Scientist: Which surface does this minibinder cover on phosphopantetheine adenylyltransferase from Acidovorax ebreus?

The target: MAHVLAVYPGTFDPITLGHEDLVRRAARLFDRVIVAVAIAHHKKTLFSLDERMEMARQALADCPQVQVESFEGLVTEFTAARGGTAMVRGLRSGTDFDYEFQLAGMNRALVPGVETVFLTPASQYQFISSTLVREIGTLGGDVAQFVSPGVHERLLHKLGRTAAA

The starting binder: MKRDDFEAIAIYPDEPSNVLWVAFRNADGDEIIIAIERKGGKLTDEELEEAVERAREVIERIFRR

Co-folded model of the target and the binder:
């Protein structure tokens, strides 16, 4: 029997509970899910590639269908090279639908065998983004409810907010 | 076996993006959304029906059925 593989691309700087929810939903639909972490050459990130990949692996360690890989270049080519037929994107409150549609249209034109599927996170995760987590955390805010505990610990360390020890 | 047996449950036109968002649900209650590009002009019942067919074809290609 053919196994259906989907790719969930992103920067994951850091991975959030919203990302994890979408990955778990994708794992109900697909036999394998690759969380594809962008190398992000053109983007300043808070966490290094290795840190982002390790956080994603730890956050999703209980999901045997999930693998974490890095990628650069066109996500559709990455997906096709691994025999995937689907790319997963999230639709959440505040999503830039014009950008997501343009990206999906360009990707379909480049690699016809790879389609885009959109999933929505559960309502409690609708407003979580890595950008917001980084911004609130940098301002000294409490972001523990938006990320897994391991990610939270790494975030506090990166921002110089080590626990009062 | 029913995870890839989807029924269309809603269509959401999105005028800024010129897209029809076609939502599907399987027997397990999992939902997916497929984006279908508008043809332009006035949205008709015929375009809506075609969008569902096109979106179903996308699902079939994903699951290779």
């Amino acid at each position: 029997m053919a196994h259906v593989l989907a790719v969930y691309p992103g920067t994951f700087d850091p991975i959030t509970l919203g990302h994890e929810d979408l990955v778990r939903r994708a794992a109900r639909l697909f036999d394998r899910v690759i969380v594809a972490v962008a190398i992000a050459h053109h983007k300043k990130t808070l966490f290094s590639l290795d840190e982002r990949m390790e956080m994603a692996r730890q956050a999703l360690a209980d999901c045997p269908q999930v693998q974490v890989e890095s990628f650069e270049g066109l996500v559709t080519e990455f997906t096709a090279a691994r025999g995937g037929t689907a790319m997963v994107r999230g639709l959440r409150s505040g999503t830039d639908f014009d950008y997501e549609f343009q990206l999906a249209g360009m990707n379909r034109a480049l690699v016809p065998g790879v389609e885009t599927v959109f999933l929505t996170p559960a309502s409690q995760y609708q407003f979580i983004s890595s950008t917001l987590v980084r911004e609130i955390g940098t301002l000294g805010g409490d972001v523990a409810q938006f990320v897994s505990p391991g990610v939270h610990e790494r975030l506090l360390h990166k921002l110089g907010r080590t626990a009062a020890a | 076996m029913k995870r890839d047996d989807f029924e269309a449950i809603a269509i959401y036109p999105d005028e800024p993006s010129n897209v029809l968002w076609v939502a599907f649900r399987n027997a397990d209650g999992d939902e997916i959304i497929i984006a279908i590009e508008r043809k332009g002009g006035k949205l008709t019942d015929e375009e809506l029906e075609e969008a569902v067919e096109r979106a179903r074809e996308v699902i079939e290609r994903i699951f290779r059925r």

Colleague: A largely hydrophobic patch around target Val117 and Phe118, where a binder strand pairs with the target's backbone. It extends to target Leu29, Phe30, Phe97 and Phe101, alongside charged Arg28, Asp31 and Glu115. All structures and binding effects here are computed from modelled interfaces, not measured.

Scientist: Call the best design so far the reference. What do the binder edits Asp30Leu, Ile33Glu and Ile62Gln do?

Colleague: They make a far poorer predicted binder, with no reliable pose. Asp30 loses the charge that paired with target Arg28, and polar groups replace isoleucines that lay against target Leu91, Phe118 and Ala86. Burying those groups is probably costly.

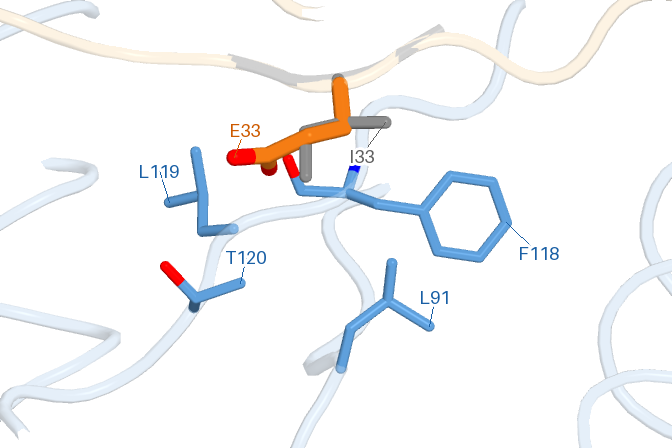
Ile33Glu is overlaid on the earlier pose near target Leu91 and Phe118, with the old side chain gray, the new orange and the target blue. In every panel, a dashed line is a polar contact in that particular model; the text goes by what most predictions agree on, which may be fewer bonds.

Scientist: And Trp21Leu, Ile33Met and Ile62Phe?

Colleague: Binding is much less likely, by the model. The original residues met target Leu91, Phe97, Phe118 and Ala86, while the variant finds no dependable placement. All three stay hydrophobic, which suggests shape matters too.

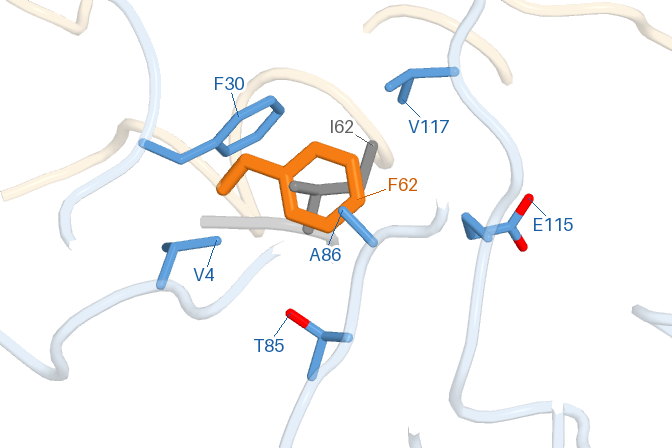
Ile62Phe is shown near target Phe30, Ala86 and Glu115.

Scientist: What about Trp21Phe with Glu37Pro?

Colleague: That is a far better predicted binder, and it becomes the reference. Trp21 touched target Leu91, Phe97 and Phe118, whereas Phe21 keeps only Leu91. Pro37 drops the glutamate's contact with target Phe101, and binder Arg3 gains target Leu29. The contacts don't explain the improvement, though removing a charge beside an aromatic ring might help.

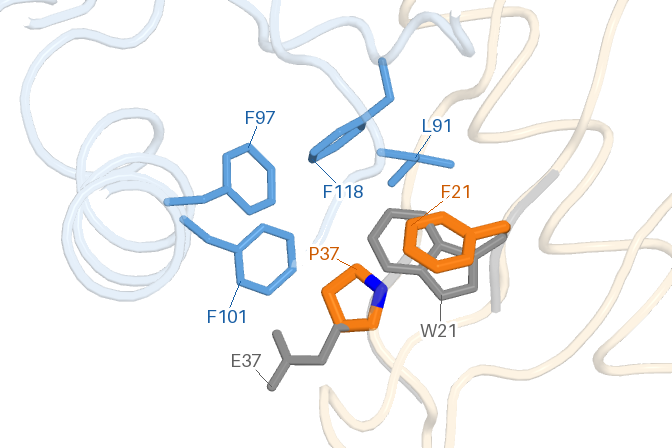
Trp21Phe and Glu37Pro appear with target Leu91, Phe97, Phe101 and Phe118.

Scientist: How do Ile32Glu, Ile34Gln and Arg64Gly fare on that reference?

Colleague: The variant is predicted to bind far more weakly, and its placement is uncertain. The two strand isoleucines covered target Leu29, Val117 and Leu119, which probably suit polar replacements poorly. Arg64 only grazed target Ala2.

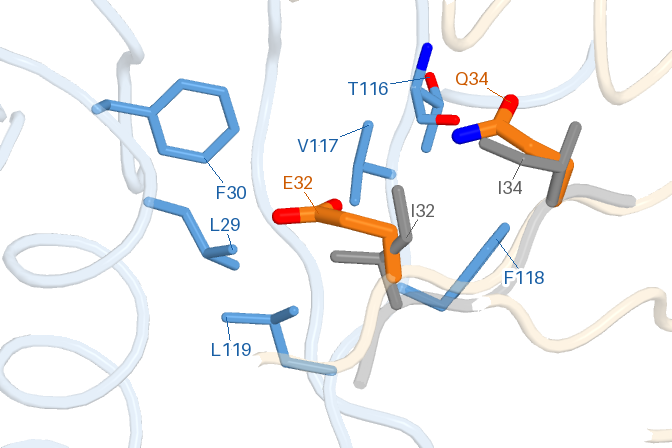
Ile32Glu and Ile34Gln are overlaid on the earlier pose near target Leu29, Val117 and Leu119.

Scientist: Ile33Phe, Ile62Ser and Phe63Trp?

Colleague: A much poorer predicted binder. Phe33 adds target Thr120, and Trp63 adds target Val117 and a hydrogen bond to Leu29's backbone. Ser62 keeps its backbone bond to target Thr85 but loses Ala86 and Glu115. Lost packing may outweigh the additions.

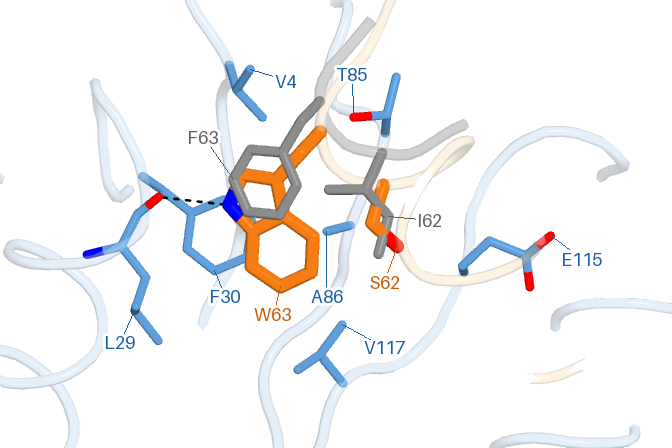
Ile62Ser and Phe63Trp appear with target Leu29, Phe30, Ala86 and Val117.

Scientist: What happens with Phe21Tyr, Val58Ala and Ile62Ala?

Colleague: Predicted binding is far weaker. Tyr21 adds target Phe118 and Ala58 still meets target Glu115, but Ala62 loses target Ala86, and binder Phe63 leaves target Val4. The trimmed helix may fill this surface less well.

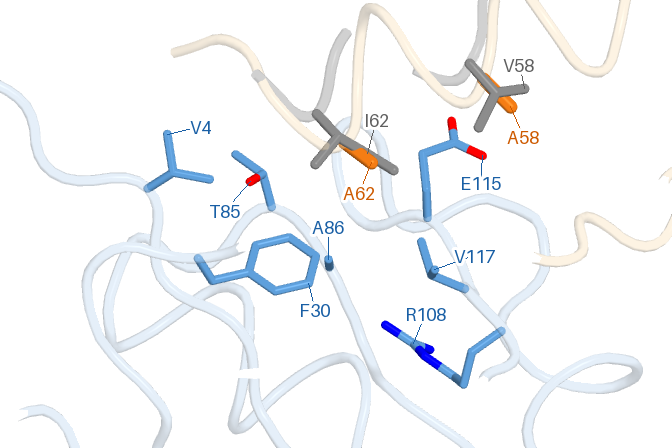
Ile62Ala and Val58Ala are shown near target Val4, Ala86 and Glu115.

Scientist: And Ser17Phe, Ile32Phe and Ala35Met?

Colleague: The model finds binding about as likely, so the reference stays. In a shifted pose, position 17 trades target Phe101 for Tyr99, position 32 trades target Leu119 for Val117, and Met35 adds target Met106. Binder Arg3 loses its salt bridge to target Asp31, perhaps offsetting any gain.

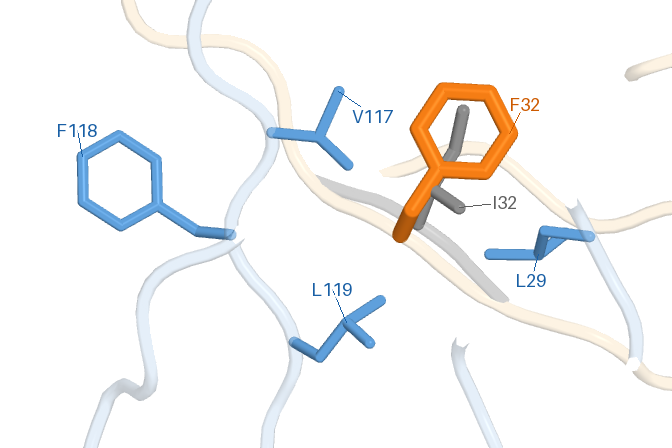
Ile32Phe appears with target Leu29, Val117 and Leu119.

Scientist: What of Ile34Ser with Phe63Pro?

Colleague: That design is far less likely to bind, by the model, and has no trustworthy pose. Ile34 covered target Val117, and Phe63 covered target Val4 and Phe30. Both edits remove hydrophobic bulk, and proline may also distort the helix end.

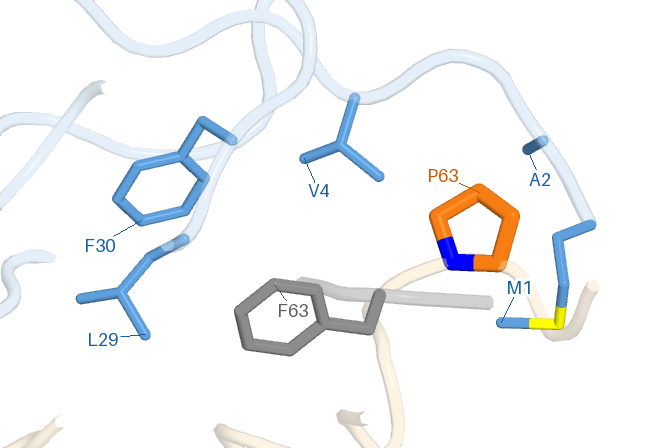
Phe63Pro is overlaid on the earlier pose near target Val4 and Phe30.

Scientist: How does the trial of Asp4His, Ala35Pro and Ile62Val go?

Colleague: It is predicted to bind more tightly, and all three edits enter the reference. Asp4 had no stable partner, whereas His4 hydrogen-bonds to target Leu29's backbone. Pro35 stays on target Phe118, and Val62 adds target Phe30 to the isoleucine's contacts. Binder Arg3 also gains a bond to target Arg28's backbone. A better anchored loop may contribute, but no edit is isolated.

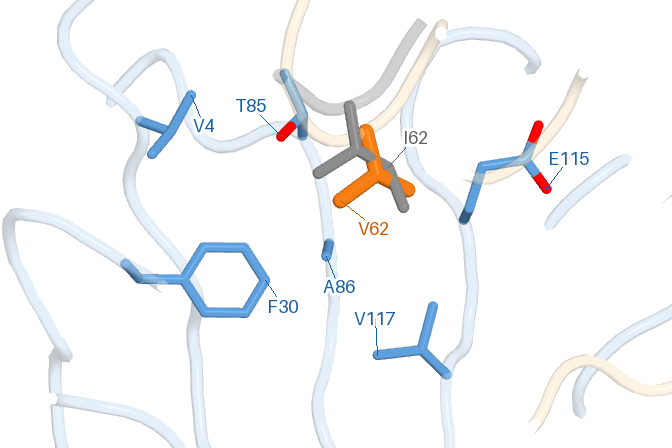
Ile62Val is shown with target Phe30, Thr85, Ala86 and Glu115.

Scientist: Val19Ala, Asp28Phe and Ile36Leu?

Colleague: Predicted binding is essentially unchanged, and the edits aren't kept. Ala19 still meets target Phe101, which Leu36 now brushes. Position 28 only skims target Arg28 before and after.

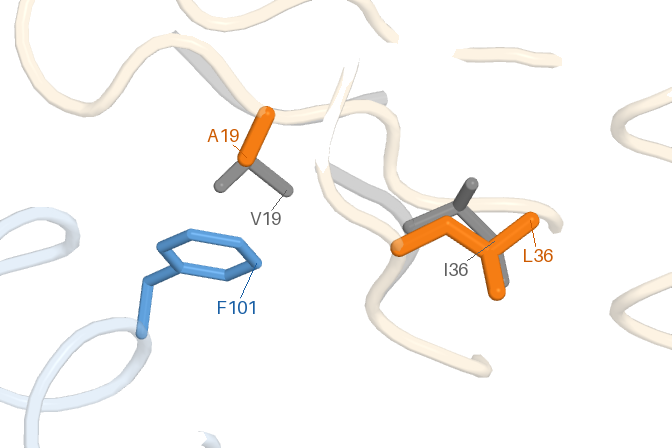
Val19Ala and Ile36Leu appear beside target Phe101.

Scientist: What do His4Ala and Val62Ile do?

Colleague: They give a poorer predicted binder. Ala4 lacks the bond to target Leu29, Ile62 loses target Phe30, and binder Arg3 releases target Arg28 and Asp31. Pro35 remains, so His4, Val62 or both seem to matter.

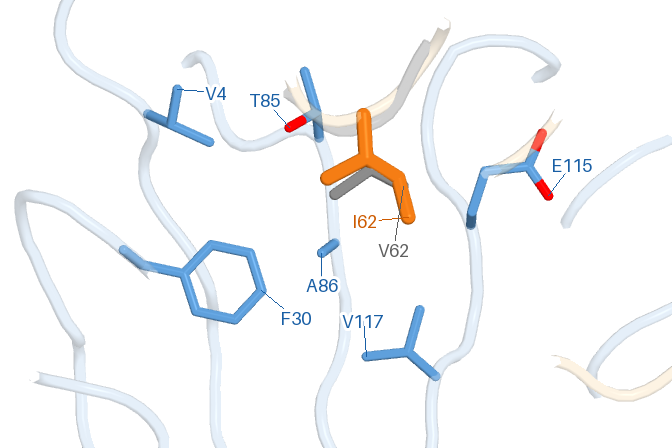
Val62Ile is shown with target Phe30, Ala86 and Glu115.

Scientist: And Arg3Glu with Phe6Asn?

Colleague: Much weaker binding is predicted. Glu3 loses the links to target Arg28 and Asp31, Asn6 leaves target Leu29, and binder His4 loses its hydrogen bond. An acid facing target Asp31 would plausibly be repelled.

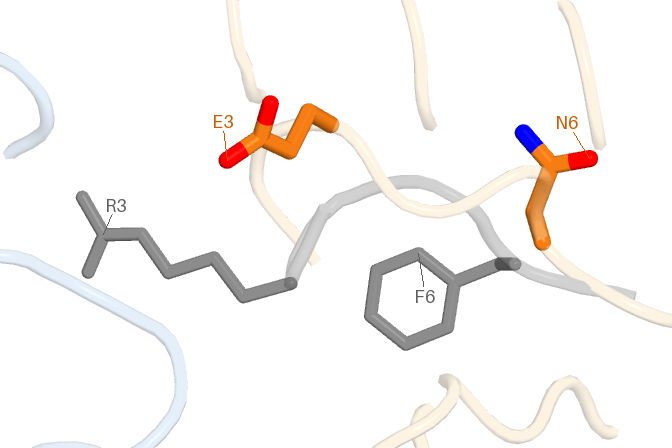
Arg3Glu and Phe6Asn are shown with the old binder overlaid on the new pose and no target residue near enough to draw.

Scientist: How about Pro37Trp and Phe63Met?

Colleague: By the model, they make binding far less likely. In this reference Pro37 rests on target Phe101, but Trp37 finds no lasting contact. Met63 keeps target Leu29 and Phe30 yet loses Val4, perhaps because a flexible chain fills the space less well than a ring.

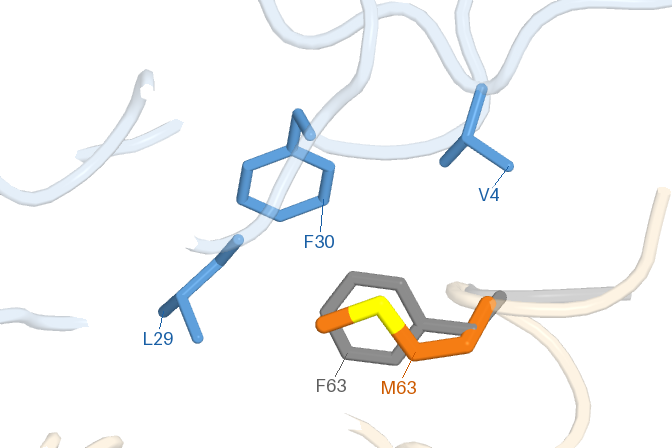
Phe63Met appears with target Val4, Leu29 and Phe30.

Scientist: Arg3Phe and Arg64Lys?

Colleague: The result is a far poorer predicted binder. Phenylalanine cannot reproduce arginine's polar bonds to target Arg28 and Asp31, and binder His4 lets go of target Leu29. Position 64 has no stable contact either way, so position 3 is the likelier cause.

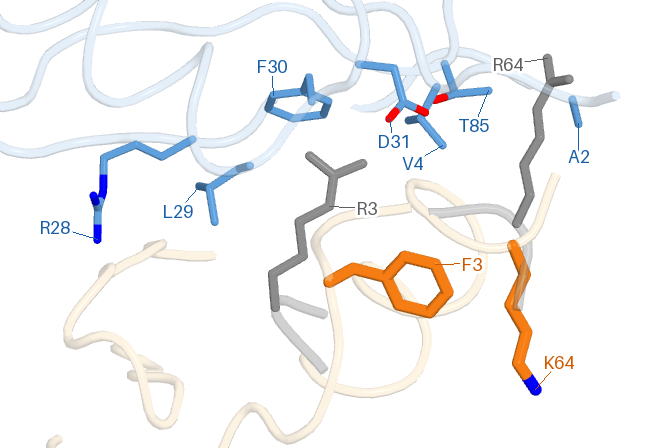
Arg3Phe and Arg64Lys are shown near target Arg28, Leu29 and Asp31.

Scientist: What comes of Pro37Ala with Phe63Tyr?

Colleague: It is predicted to bind more weakly. Ala37 loses target Phe101. Tyr63 swaps packing against target Leu29 for a hydrogen bond to its backbone, while binder Arg3 and His4 lose their bonds to the target backbone. The hydroxyl may compete with His4.

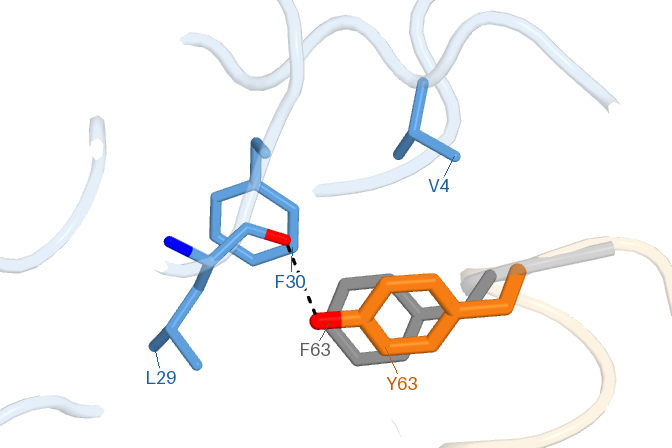
Phe63Tyr appears with target Val4, Leu29 and Phe30.

Scientist: And Phe6Ile, Phe63Val and Arg64Lys?

Colleague: They yield a much poorer predicted binder. Ile6 leaves target Leu29, and Val63 loses target Val4 and Phe30. The pose shifts, with Lys64 lying along target Ala27 to Asp31 while binder Arg3 and His4 detach. The lysine's contacts apparently cannot compensate.

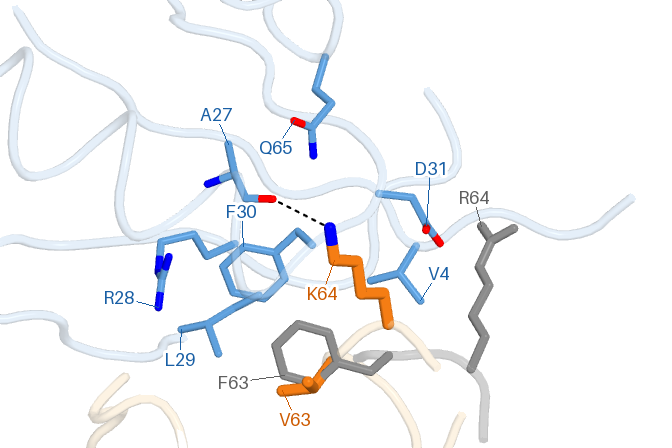
Arg64Lys and Phe63Val appear near target Ala27 to Asp31, with the old binder overlaid on the new pose.

Scientist: What about Arg3Gln, Ser17Arg and Phe63Leu?

Colleague: Binding becomes far less likely in the model. Gln3 holds neither target Arg28 nor Asp31, position 17 moves from target Asp98 to Met106, and Leu63 misses target Val4. Losing the charge at 3 and the ring at 63 could both contribute.

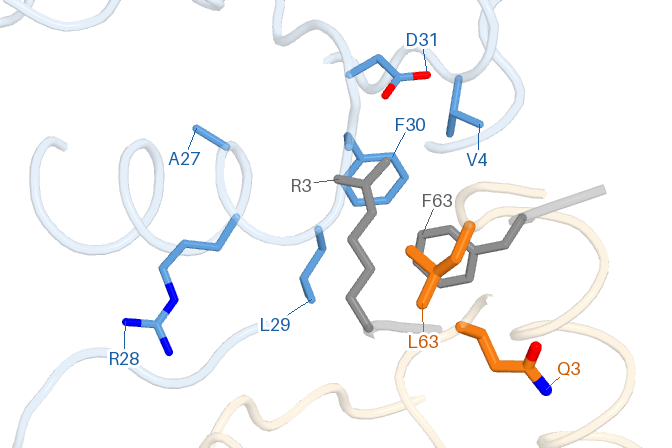
Phe63Leu and Arg3Gln are shown with target Val4, Arg28, Phe30 and Asp31.

Scientist: His4Arg, Val19Ala and Phe63Tyr?

Colleague: Weaker binding is predicted. Arg4 gives up the bond to target Leu29 and merely grazes Met1 and Ala2, while Ala19 loses target Phe101. Tyr63 again bonds to target Leu29's backbone in place of packing against that residue, seemingly without making up the difference.

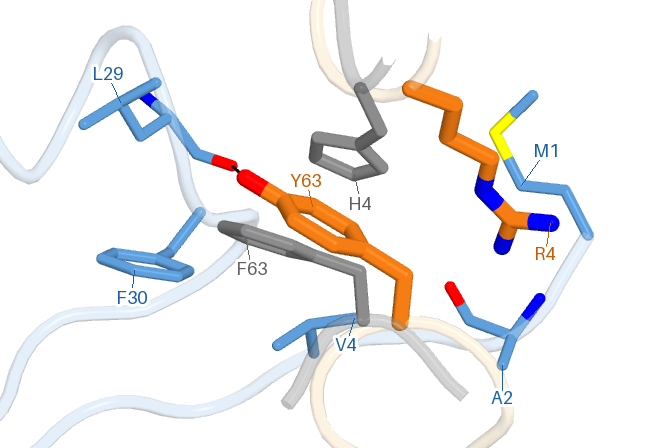
Phe63Tyr and His4Arg appear with target Met1, Ala2, Leu29 and Phe30.

Scientist: How do Arg3Tyr, Ser17Asn and Arg61Lys fare?

Colleague: They make a poorer predicted binder. Asn17 adds a hydrogen bond to target Asp98, and Lys61 keeps the salt bridge to target Glu115 while bonding to Pro112's backbone. Tyr3 loses target Arg28 and Asp31, which probably outweighs those gains.

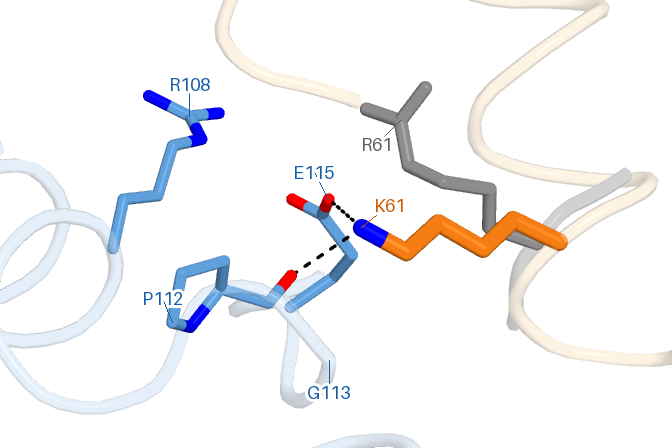
Arg61Lys is shown with target Pro112, Gly113 and Glu115.

Scientist: Which design is best overall?

Colleague: The reference carrying Asp4His, Trp21Phe, Ala35Pro, Glu37Pro and Ile62Val. It is a far better predicted binder than the start, with a confidently modelled interface.

Its sequence: MKRHDFEAIAIYPDEPSNVLFVAFRNADGDEIIIPIPRKGGKLTDEELEEAVERAREVIERVFRR

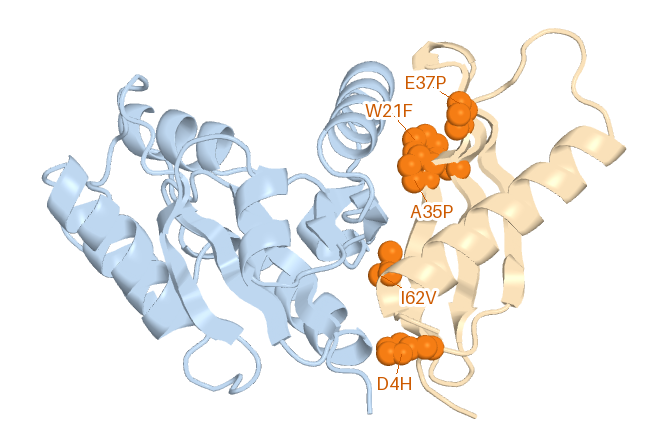
The final complex shows the target in pale blue and the binder in pale orange, with side chains changed from the start as orange spheres.

Scientist: So what does this target want from a binder?

Colleague: The predictions favor a hydrophobic strand, with binder Ile33 paired to target Phe118's backbone and Ile32 and Ile34 against target Val117. Binder Phe21, Pro35 and Pro37 offer nonpolar surfaces to target Phe97, Phe118 and Phe101. On the helix, compact Val62 and aromatic Phe63 cover the area around target Phe30, and a positive residue at 61 meets target Glu115. In the loop, Arg3 pairs with target Asp31, while His4 donates a hydrogen bond to target Leu29 and Phe6 rests against it.

Because the edits came in groups, these individual preferences are inferences. Still, every design replacing Arg3 or Phe63 is a poorer predicted binder. The predictions also argue against polar side chains at binder positions 32 to 34, very small, polar or aromatic ones at 62, and gaining new contacts at the expense of these anchors.